Biochemist: The target is a DUF6265 domain-containing protein from Chitinophaga, with this sequence: MKQFLFTCVLVAFAAFASGQSANDFQKLEWLVGKWIKVNTKPGRSGFERWESTNPGSMKGLGLTLNGSDTVFIERLQLLARDNAIYYVADVGENKTLTYFKLTSISNNGFTCEDPNHDFPRKIVYELAGKKLKVTTSGNGKSTDFFFEKE

The starting minibinder reads: MSKVYFNTKGYSEEQLEELEELMRELMEEKRERGDNDPPTDDDVTKVMEYLLPASALAFRVER

This is the structural model for those sequences.
Amino acid sequence: MKQFLFTCVLVAFAAFASGQSANDFQKLEWLVGKWIKVNTKPGRSGFERWESTNPGSMKGLGLTLNGSDTVFIERLQLLARDNAIYYVADVGENKTLTYFKLTSISNNGFTCEDPNHDFPRKIVYELAGKKLKVTTSGNGKSTDFFFEKE
Amino acid sequence: MSKVYFNTKGYSEEQLEELEELMRELMEEKRERGDNDPPTDDDVTKVMEYLLPASALAFRVER
């Protein structure tokens, strides 16, 4: 009786643990689509666009524009791997990838962190209906970016 | 030192021009409010917030 109950608990725990990052990644499906930056100066615009690529994978693109001219392009990924989820960005002049580990995930947002990055060290996505707030923070500073879904 | 410093290494000429234009616009807004002080670190940070996508991954910290 004890071994049978212990076996059932282990099987439940193992099944739950083996599916956790895949289940958590499904919570991010709201992000797919185009998000228009709303806190820009007149004549300027920006957006962030996310699309699913493979199970457990999304790619993101962030742009800022002045008129029709693209000023900045940032390429991003969300990847489920090694029983975790990572927000991945190409940073620095050496074109190395930086991995921010997701430390909090819900159907309404996520938090990701890399304490070894200079700035930001933490990025938070918060969903409210068709509105998205992205907060970047570190070293006692923080910055908010606001979007609405197209 | 917990300052966030501005580093434009690797920026294109177009990105630098946009940065300069945003700075001029922000300083004009300050002057219209009666603030004639020179640019501060906070002013530079605000300009970078307008310039950059949300990830702020081009936002650099100098020591």

Where do they meet?

Structural biologist: All structures and binding effects here are computed, not measured. The site is mostly β-strands. The binder's first helix points glutamates at target Lys41 and Arg44 and lies beside target Val71 and Phe72. Its short third helix and flanking loops reach target Glu74 and nonpolar residues such as Phe119, Phe145 and Phe147.

Biochemist: What does Y11F do to the starting design?

Structural biologist: Predicted binding is essentially unchanged. This binder loop residue rests against target Phe72 with either ring, suggesting that the hydroxyl adds little. The starting design remains the current lead.

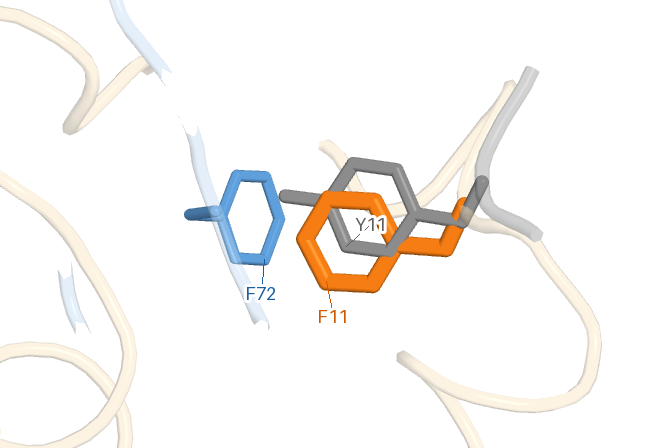
Y11F beside target Phe72, with the old side chain gray, the new one orange and target residues blue. Each close-up shows one of several predicted models, with close polar atoms joined by dashes; the description keeps to bonds found in a majority of the models.

Biochemist: What about E14K+L52N+A58P+V61I?

Structural biologist: It ranks far lower, with no reliable placement on the target. In the current lead, binder Glu14 lies near the like-charged target Asp69, binder Leu52 and Val61 touch target Phe72 and Phe119 respectively, and binder Ala58 has no stable contact. Losing nonpolar surface or putting proline in the third helix may outweigh any charge relief, but the effects cannot be separated.

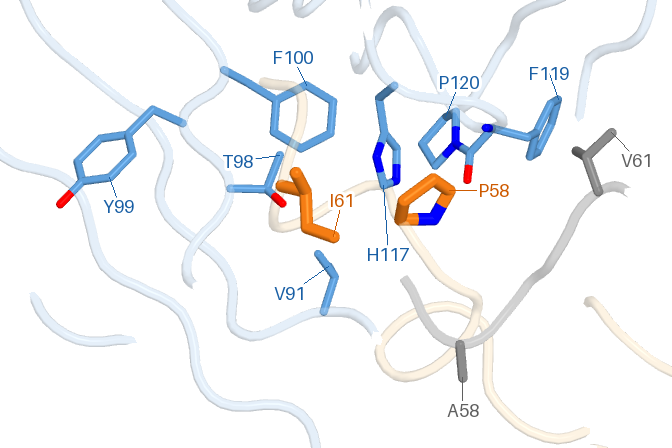
V61I and A58P overlaid on the earlier pose, near target Val91, Phe100, Phe119 and Pro120.

Biochemist: And L51I?

Structural biologist: Predicted affinity rises, making this the current lead. The loop residue still touches target Phe72, but its backbone hydrogen bond moves from target Thr64 to Lys37, and the binder repositions. Binder Glu18 and Leu19 now reach target Phe72 as binder Leu52 leaves it, and the backbone of binder Glu49 bonds to target Asn39. Isoleucine branches close to the backbone and favors extended conformations, which may suit this arrangement along the target's strands.

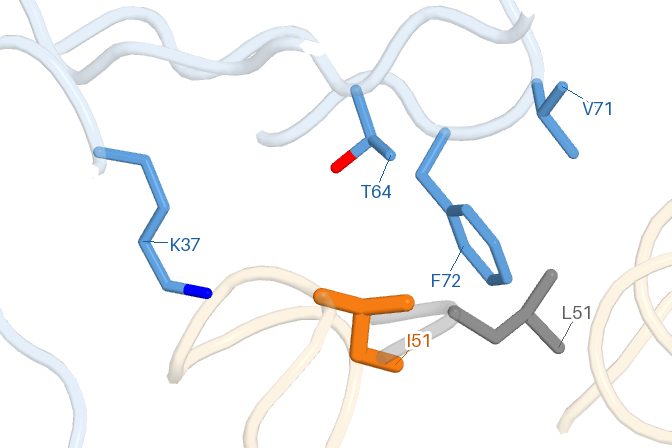
L51I with target Lys37, Thr64, Val71 and Phe72.

Biochemist: How does I51V compare?

Structural biologist: It is expected to hurt, so isoleucine stays. Valine keeps the backbone bond to target Lys37 and the contact with target Phe72. It branches the same way but is a carbon shorter, so it may fill the space less well; the contacts alone do not explain the drop.

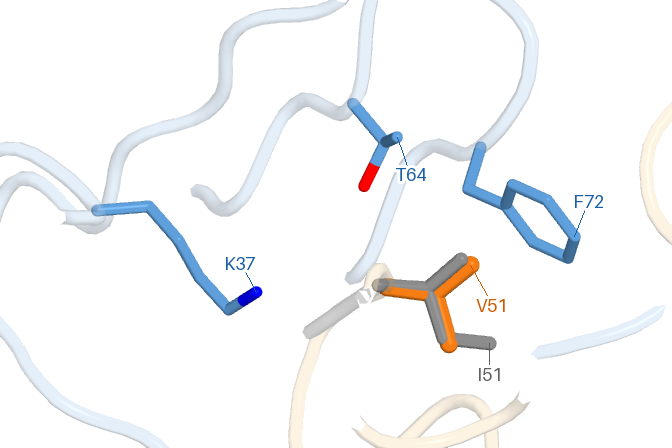
I51V with target Lys37, Thr64 and Phe72.

Biochemist: What happens with A54P?

Structural biologist: Predicted binding is sharply reduced, and no dependable complex emerges. Binder Ala54, in the third helix, sits against target Glu74 and hydrogen-bonds to it through the backbone. Proline has no amide hydrogen to donate, which probably removes that bond.

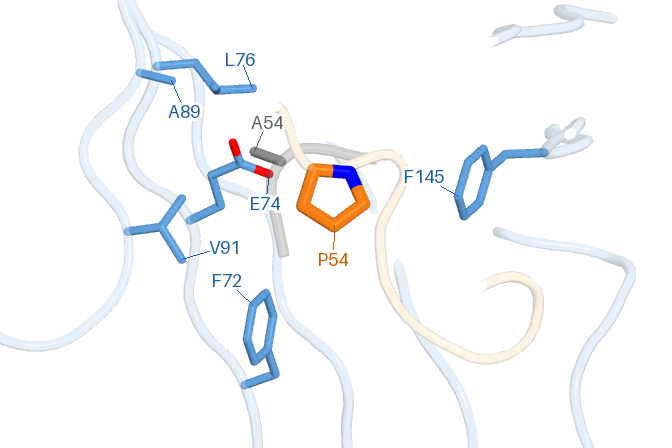
A54P among target Phe72, Glu74, Leu76 and Phe145.

Biochemist: And Q15M?

Structural biologist: The calculation disfavors it. Binder Gln15, in the first helix, hydrogen-bonds to the backbone of target Val71 and leans on that residue and Phe72. Methionine retains only the Phe72 contact. New polar contacts appear elsewhere, but apparently do not compensate for losing the amide's hold on the strand.

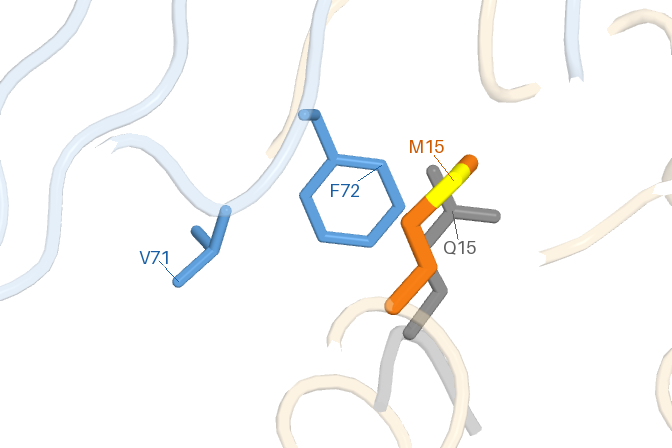
Q15M beside target Val71 and Phe72.

Biochemist: What does L22M do?

Structural biologist: Predicted affinity falls steeply, leaving the binder's position uncertain. Binder Leu22, also in the first helix, nestles against target Lys41 and Arg44, whose long side chains offer nonpolar surface. Leucine's compact shape may fit there better than flexible methionine, though that hardly explains so large a loss.

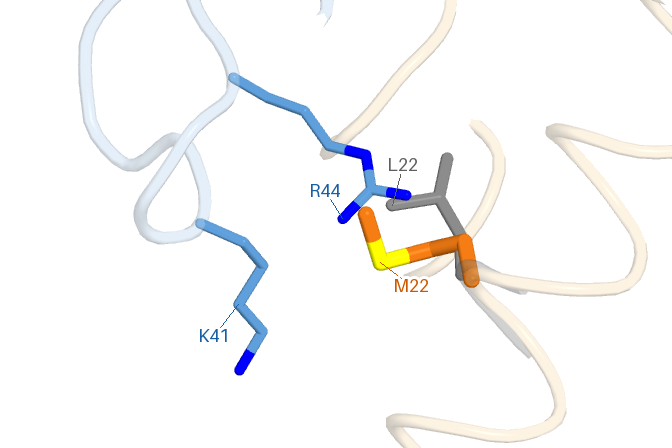
L22M beside target Lys41 and Arg44.

Biochemist: How does Y11F+E18K+P53A+L57P fare?

Structural biologist: It ranks much lower and has no trustworthy docking. Y11F was neutral earlier, so suspicion falls on the others. Binder Glu18 forms a salt bridge with target Arg44, which lysine would repel. Binder Pro53 covers target Val134, Phe145 and Phe147 in the current lead, while binder Leu57 meets target Phe100 and Pro120. Their replacements could weaken that packing.

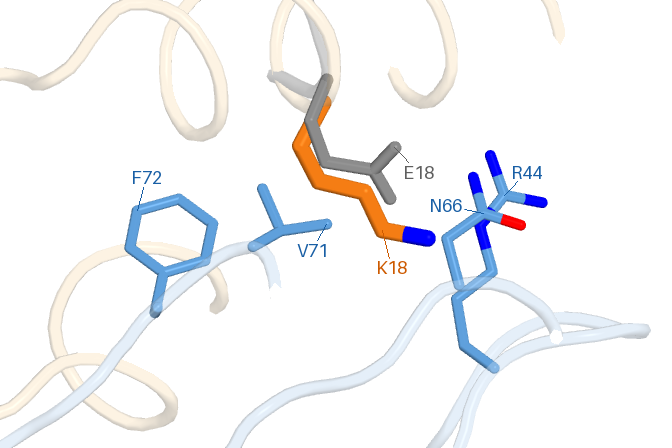
E18K overlaid on the earlier pose, with target Arg44, Asn66, Val71 and Phe72.

Biochemist: What about L19F?

Structural biologist: It is strongly disfavored, without a convincing bound arrangement. Binder Leu19 contacts target Phe72 from the first helix. Several binder side chains gather around that ring, so a larger, rigid phenylalanine may lack room.

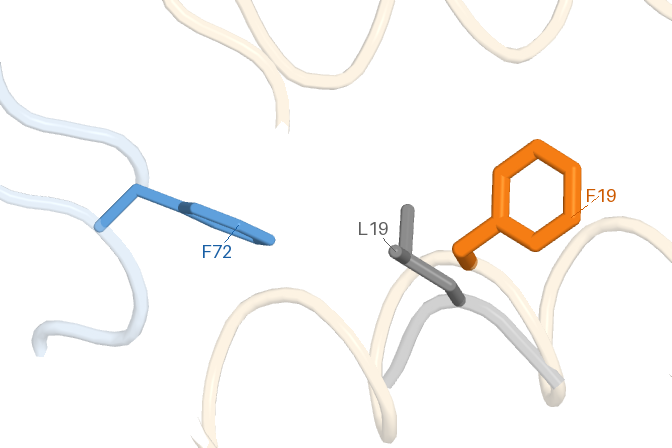
L19F overlaid on the earlier pose, beside target Phe72.

Biochemist: And L19I+E25Q+E49D+F59Y?

Structural biologist: Predicted binding is greatly reduced, and the placement is unreliable. The substitutions look conservative, but binder Leu19 touches target Phe72, binder Glu25 pairs with target Arg44, and the backbone of binder Glu49 bonds to target Lys37 and Asn39. Binder Phe59 only grazes target Phe119. Small disturbances may add up, with no single culprit identifiable.

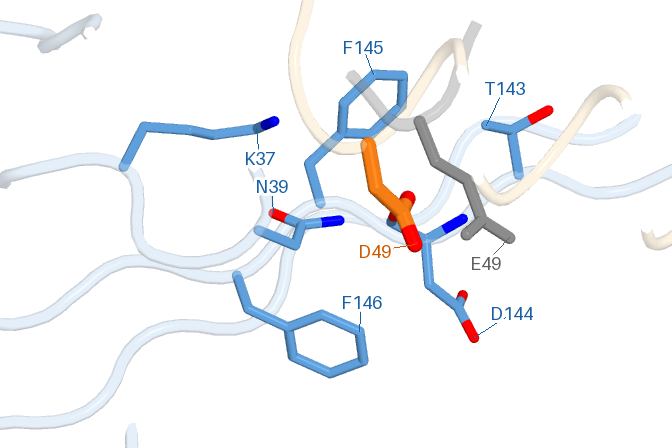
E49D overlaid on the earlier pose, near target Lys37, Asn39 and Thr143.

Biochemist: What comes of E25F+S55V+L57N+R60K?

Structural biologist: This variant ranks far lower, with no credible binding mode. It removes the charge binder Glu25 offers target Arg44, the hydroxyl binder Ser55 offers target Glu74, and the nonpolar side chain binder Leu57 sets against target Phe100 and Pro120. Any of these could matter. Binder Arg60 has no consistent partner to lose.

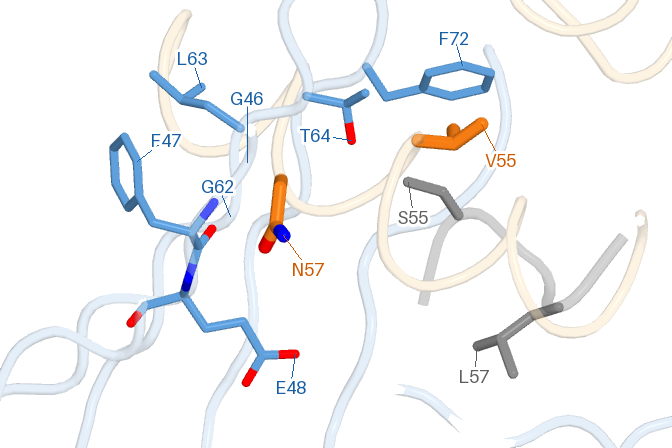
L57N and S55V overlaid on the earlier pose, with target Phe47, Glu48, Thr64 and Phe72.

Biochemist: And E25K alone?

Structural biologist: Predicted affinity drops sharply, and the complex becomes ill-defined. The salt bridge from binder Glu25 to target Arg44 would give way to a positive charge facing a positive patch. This isolated change suggests that the position prefers an acid.

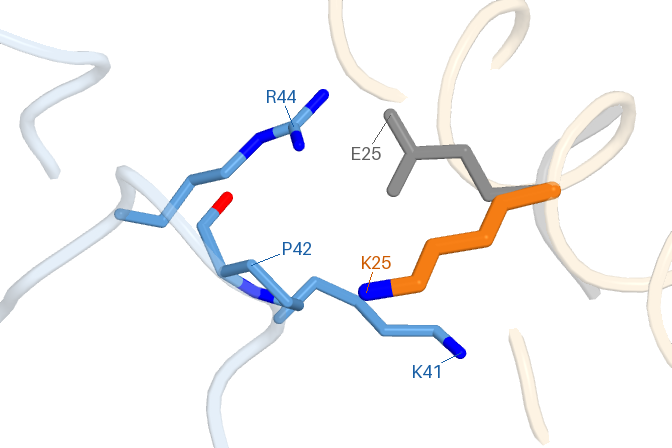
E25K overlaid on the earlier pose, with target Lys41, Pro42 and Arg44.

Biochemist: How about Q15Y+E49R+I51W+P53M?

Structural biologist: It is expected to hurt badly, and no new contacts can be trusted. In the current lead, binder Gln15 bonds to target Val71, binder Glu49 and Ile51 make backbone bonds to target Lys37, and binder Pro53 occupies the patch around target Phe145. Every replacement is larger, so crowding is plausible, though its source is unresolved.

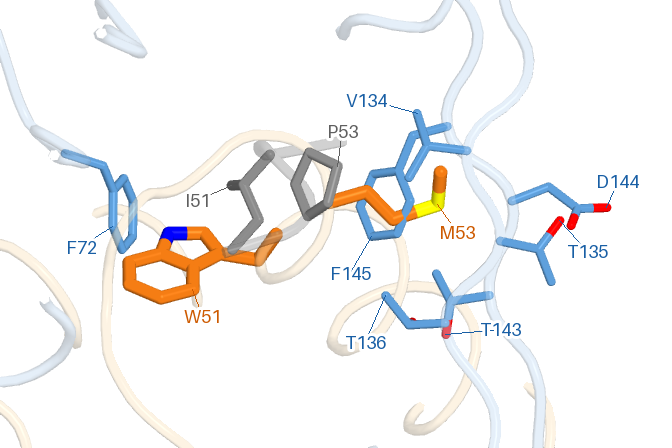
I51W and P53M overlaid on the earlier pose, near target Phe72, Val134, Thr143 and Phe145.

Biochemist: What does L52H do?

Structural biologist: Predicted binding is greatly improved, and this becomes the current lead, retaining L51I. Binder Leu52 lies in a loop among target Lys37, Phe47, Gly62, Leu63, Glu74 and Phe147. Histidine stays against Gly62 and Glu74, hydrogen-bonds to target Glu48 and makes a backbone bond to target Thr64. A polar ring probably suits these acidic neighbors better than leucine does. Meanwhile, binder Ile51 trades its bond to target Lys37 for contact with Thr64, and binder Asn7 and Lys9 reach target Glu93.

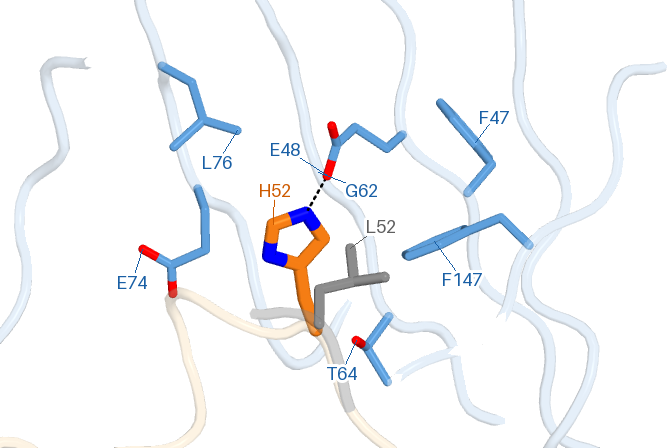
L52H with target Phe47, Glu48, Gly62, Thr64 and Glu74.

Biochemist: And N7Y?

Structural biologist: It ranks lower, so asparagine stays. Binder Asn7 hydrogen-bonds from a loop to target Glu93, whereas tyrosine finds no lasting partner. Binder Lys9 also leaves Glu93, and binder Leu57 leaves target Gly92. The small amide seems to fit this spot better than a bulky ring.

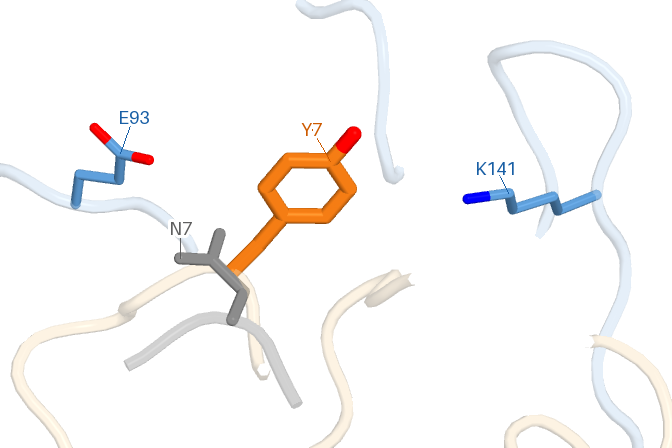
N7Y with target Glu93 and Lys141.

Biochemist: What about T45M+E49S+A56L+R63Q?

Structural biologist: The calculation favors it, and all four mutations enter the current lead. In the binder's second helix, Met45 reaches target Phe119 and Lys141, replacing threonine's contact with target Thr143. Binder Ser49 keeps the backbone bond to target Lys37 and adds one to Asn39. In the third helix, Leu56 extends alanine's contact with target Phe145 to Phe119 and Pro120. Binder position 63 has no steady contact either way.

Binder Leu57 also gains target Phe100 and Pro120, while the contacts with target Glu93 disappear. Fuller nonpolar coverage plausibly explains the gain, but no mutation can be credited alone.

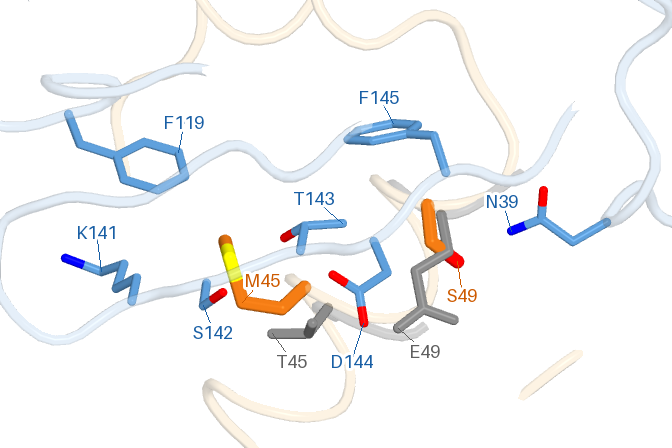
E49S and T45M near target Asn39, Phe119, Lys141 and Thr143.

Biochemist: And Q15A+L22D+S49A+I51Y?

Structural biologist: Predicted affinity falls a long way, so the current lead stands. Binder Asp22 forms salt bridges with target Lys41 and Arg44 in place of leucine's nonpolar fit, and binder Tyr51 adds a hydrogen bond to Arg44. However, binder Glu21 and Glu29 lose their bridges, and binder Glu25 switches from target Arg44 to Lys41. Binder Ala15 loses the bond to target Val71, and binder Ala49 the bond to target Asn39. The new acid may merely compete with existing ones, although the individual effects are unknown.

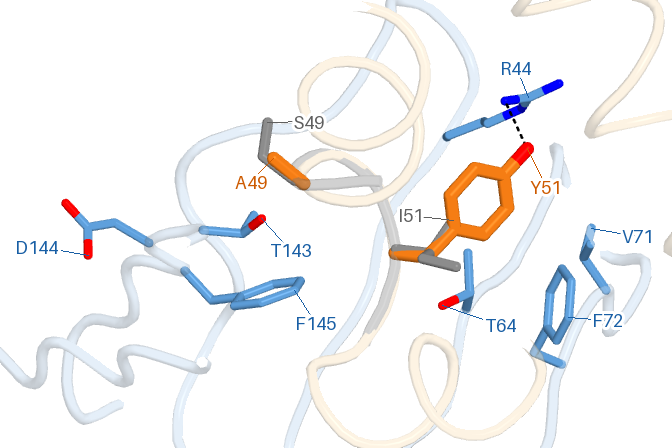
I51Y and S49A near target Arg44, Thr64, Phe72 and Thr143.

Biochemist: Which design comes out best overall?

Structural biologist: The one carrying T45M+E49S+L51I+L52H+A56L+R63Q. It ranks far higher than the start, and its interface is predicted with confidence. Its sequence is: MSKVYFNTKGYSEEQLEELEELMRELMEEKRERGDNDPPTDDDVMKVMSYIHPASLLAFRVEQ

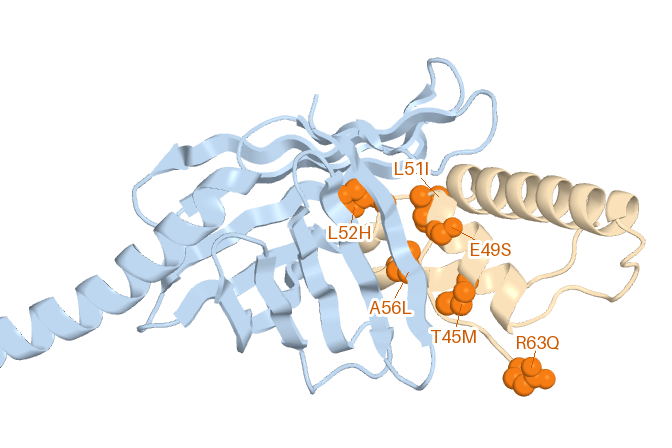
The final complex, with the target pale blue, the binder pale orange and side chains that differ from the start as orange spheres.

Biochemist: What does this target want from a binder?

Structural biologist: The predictions favor an acidic first helix, with binder Glu18, Glu21, Glu25 and Glu29 facing target Lys41 and Arg44. On that helix they prefer an amide at position 15 for the backbone of target Val71, and leucines at 19 and 22.

The clearest gains come from the binder's loop: isoleucine at 51 against target Phe72, and histidine at 52, bonding to target Glu48. Beyond it, the favored design sets small Ala54 and Ser55 beside target Glu74, and Pro53 on target Val134, Phe145 and Phe147. Nonpolar side chains at binder positions 45, 56 and 57 cover the region around target Phe119 and Pro120, though support for those comes only from combined mutations.

The calculations argue against positive charge facing target Arg44, proline at binder position 54, an aromatic ring at 19 and methionine at 15 or 22. They also disfavor the variant that gains new salt bridges while giving up established polar contacts, so a new contact has to be weighed against whatever it displaces.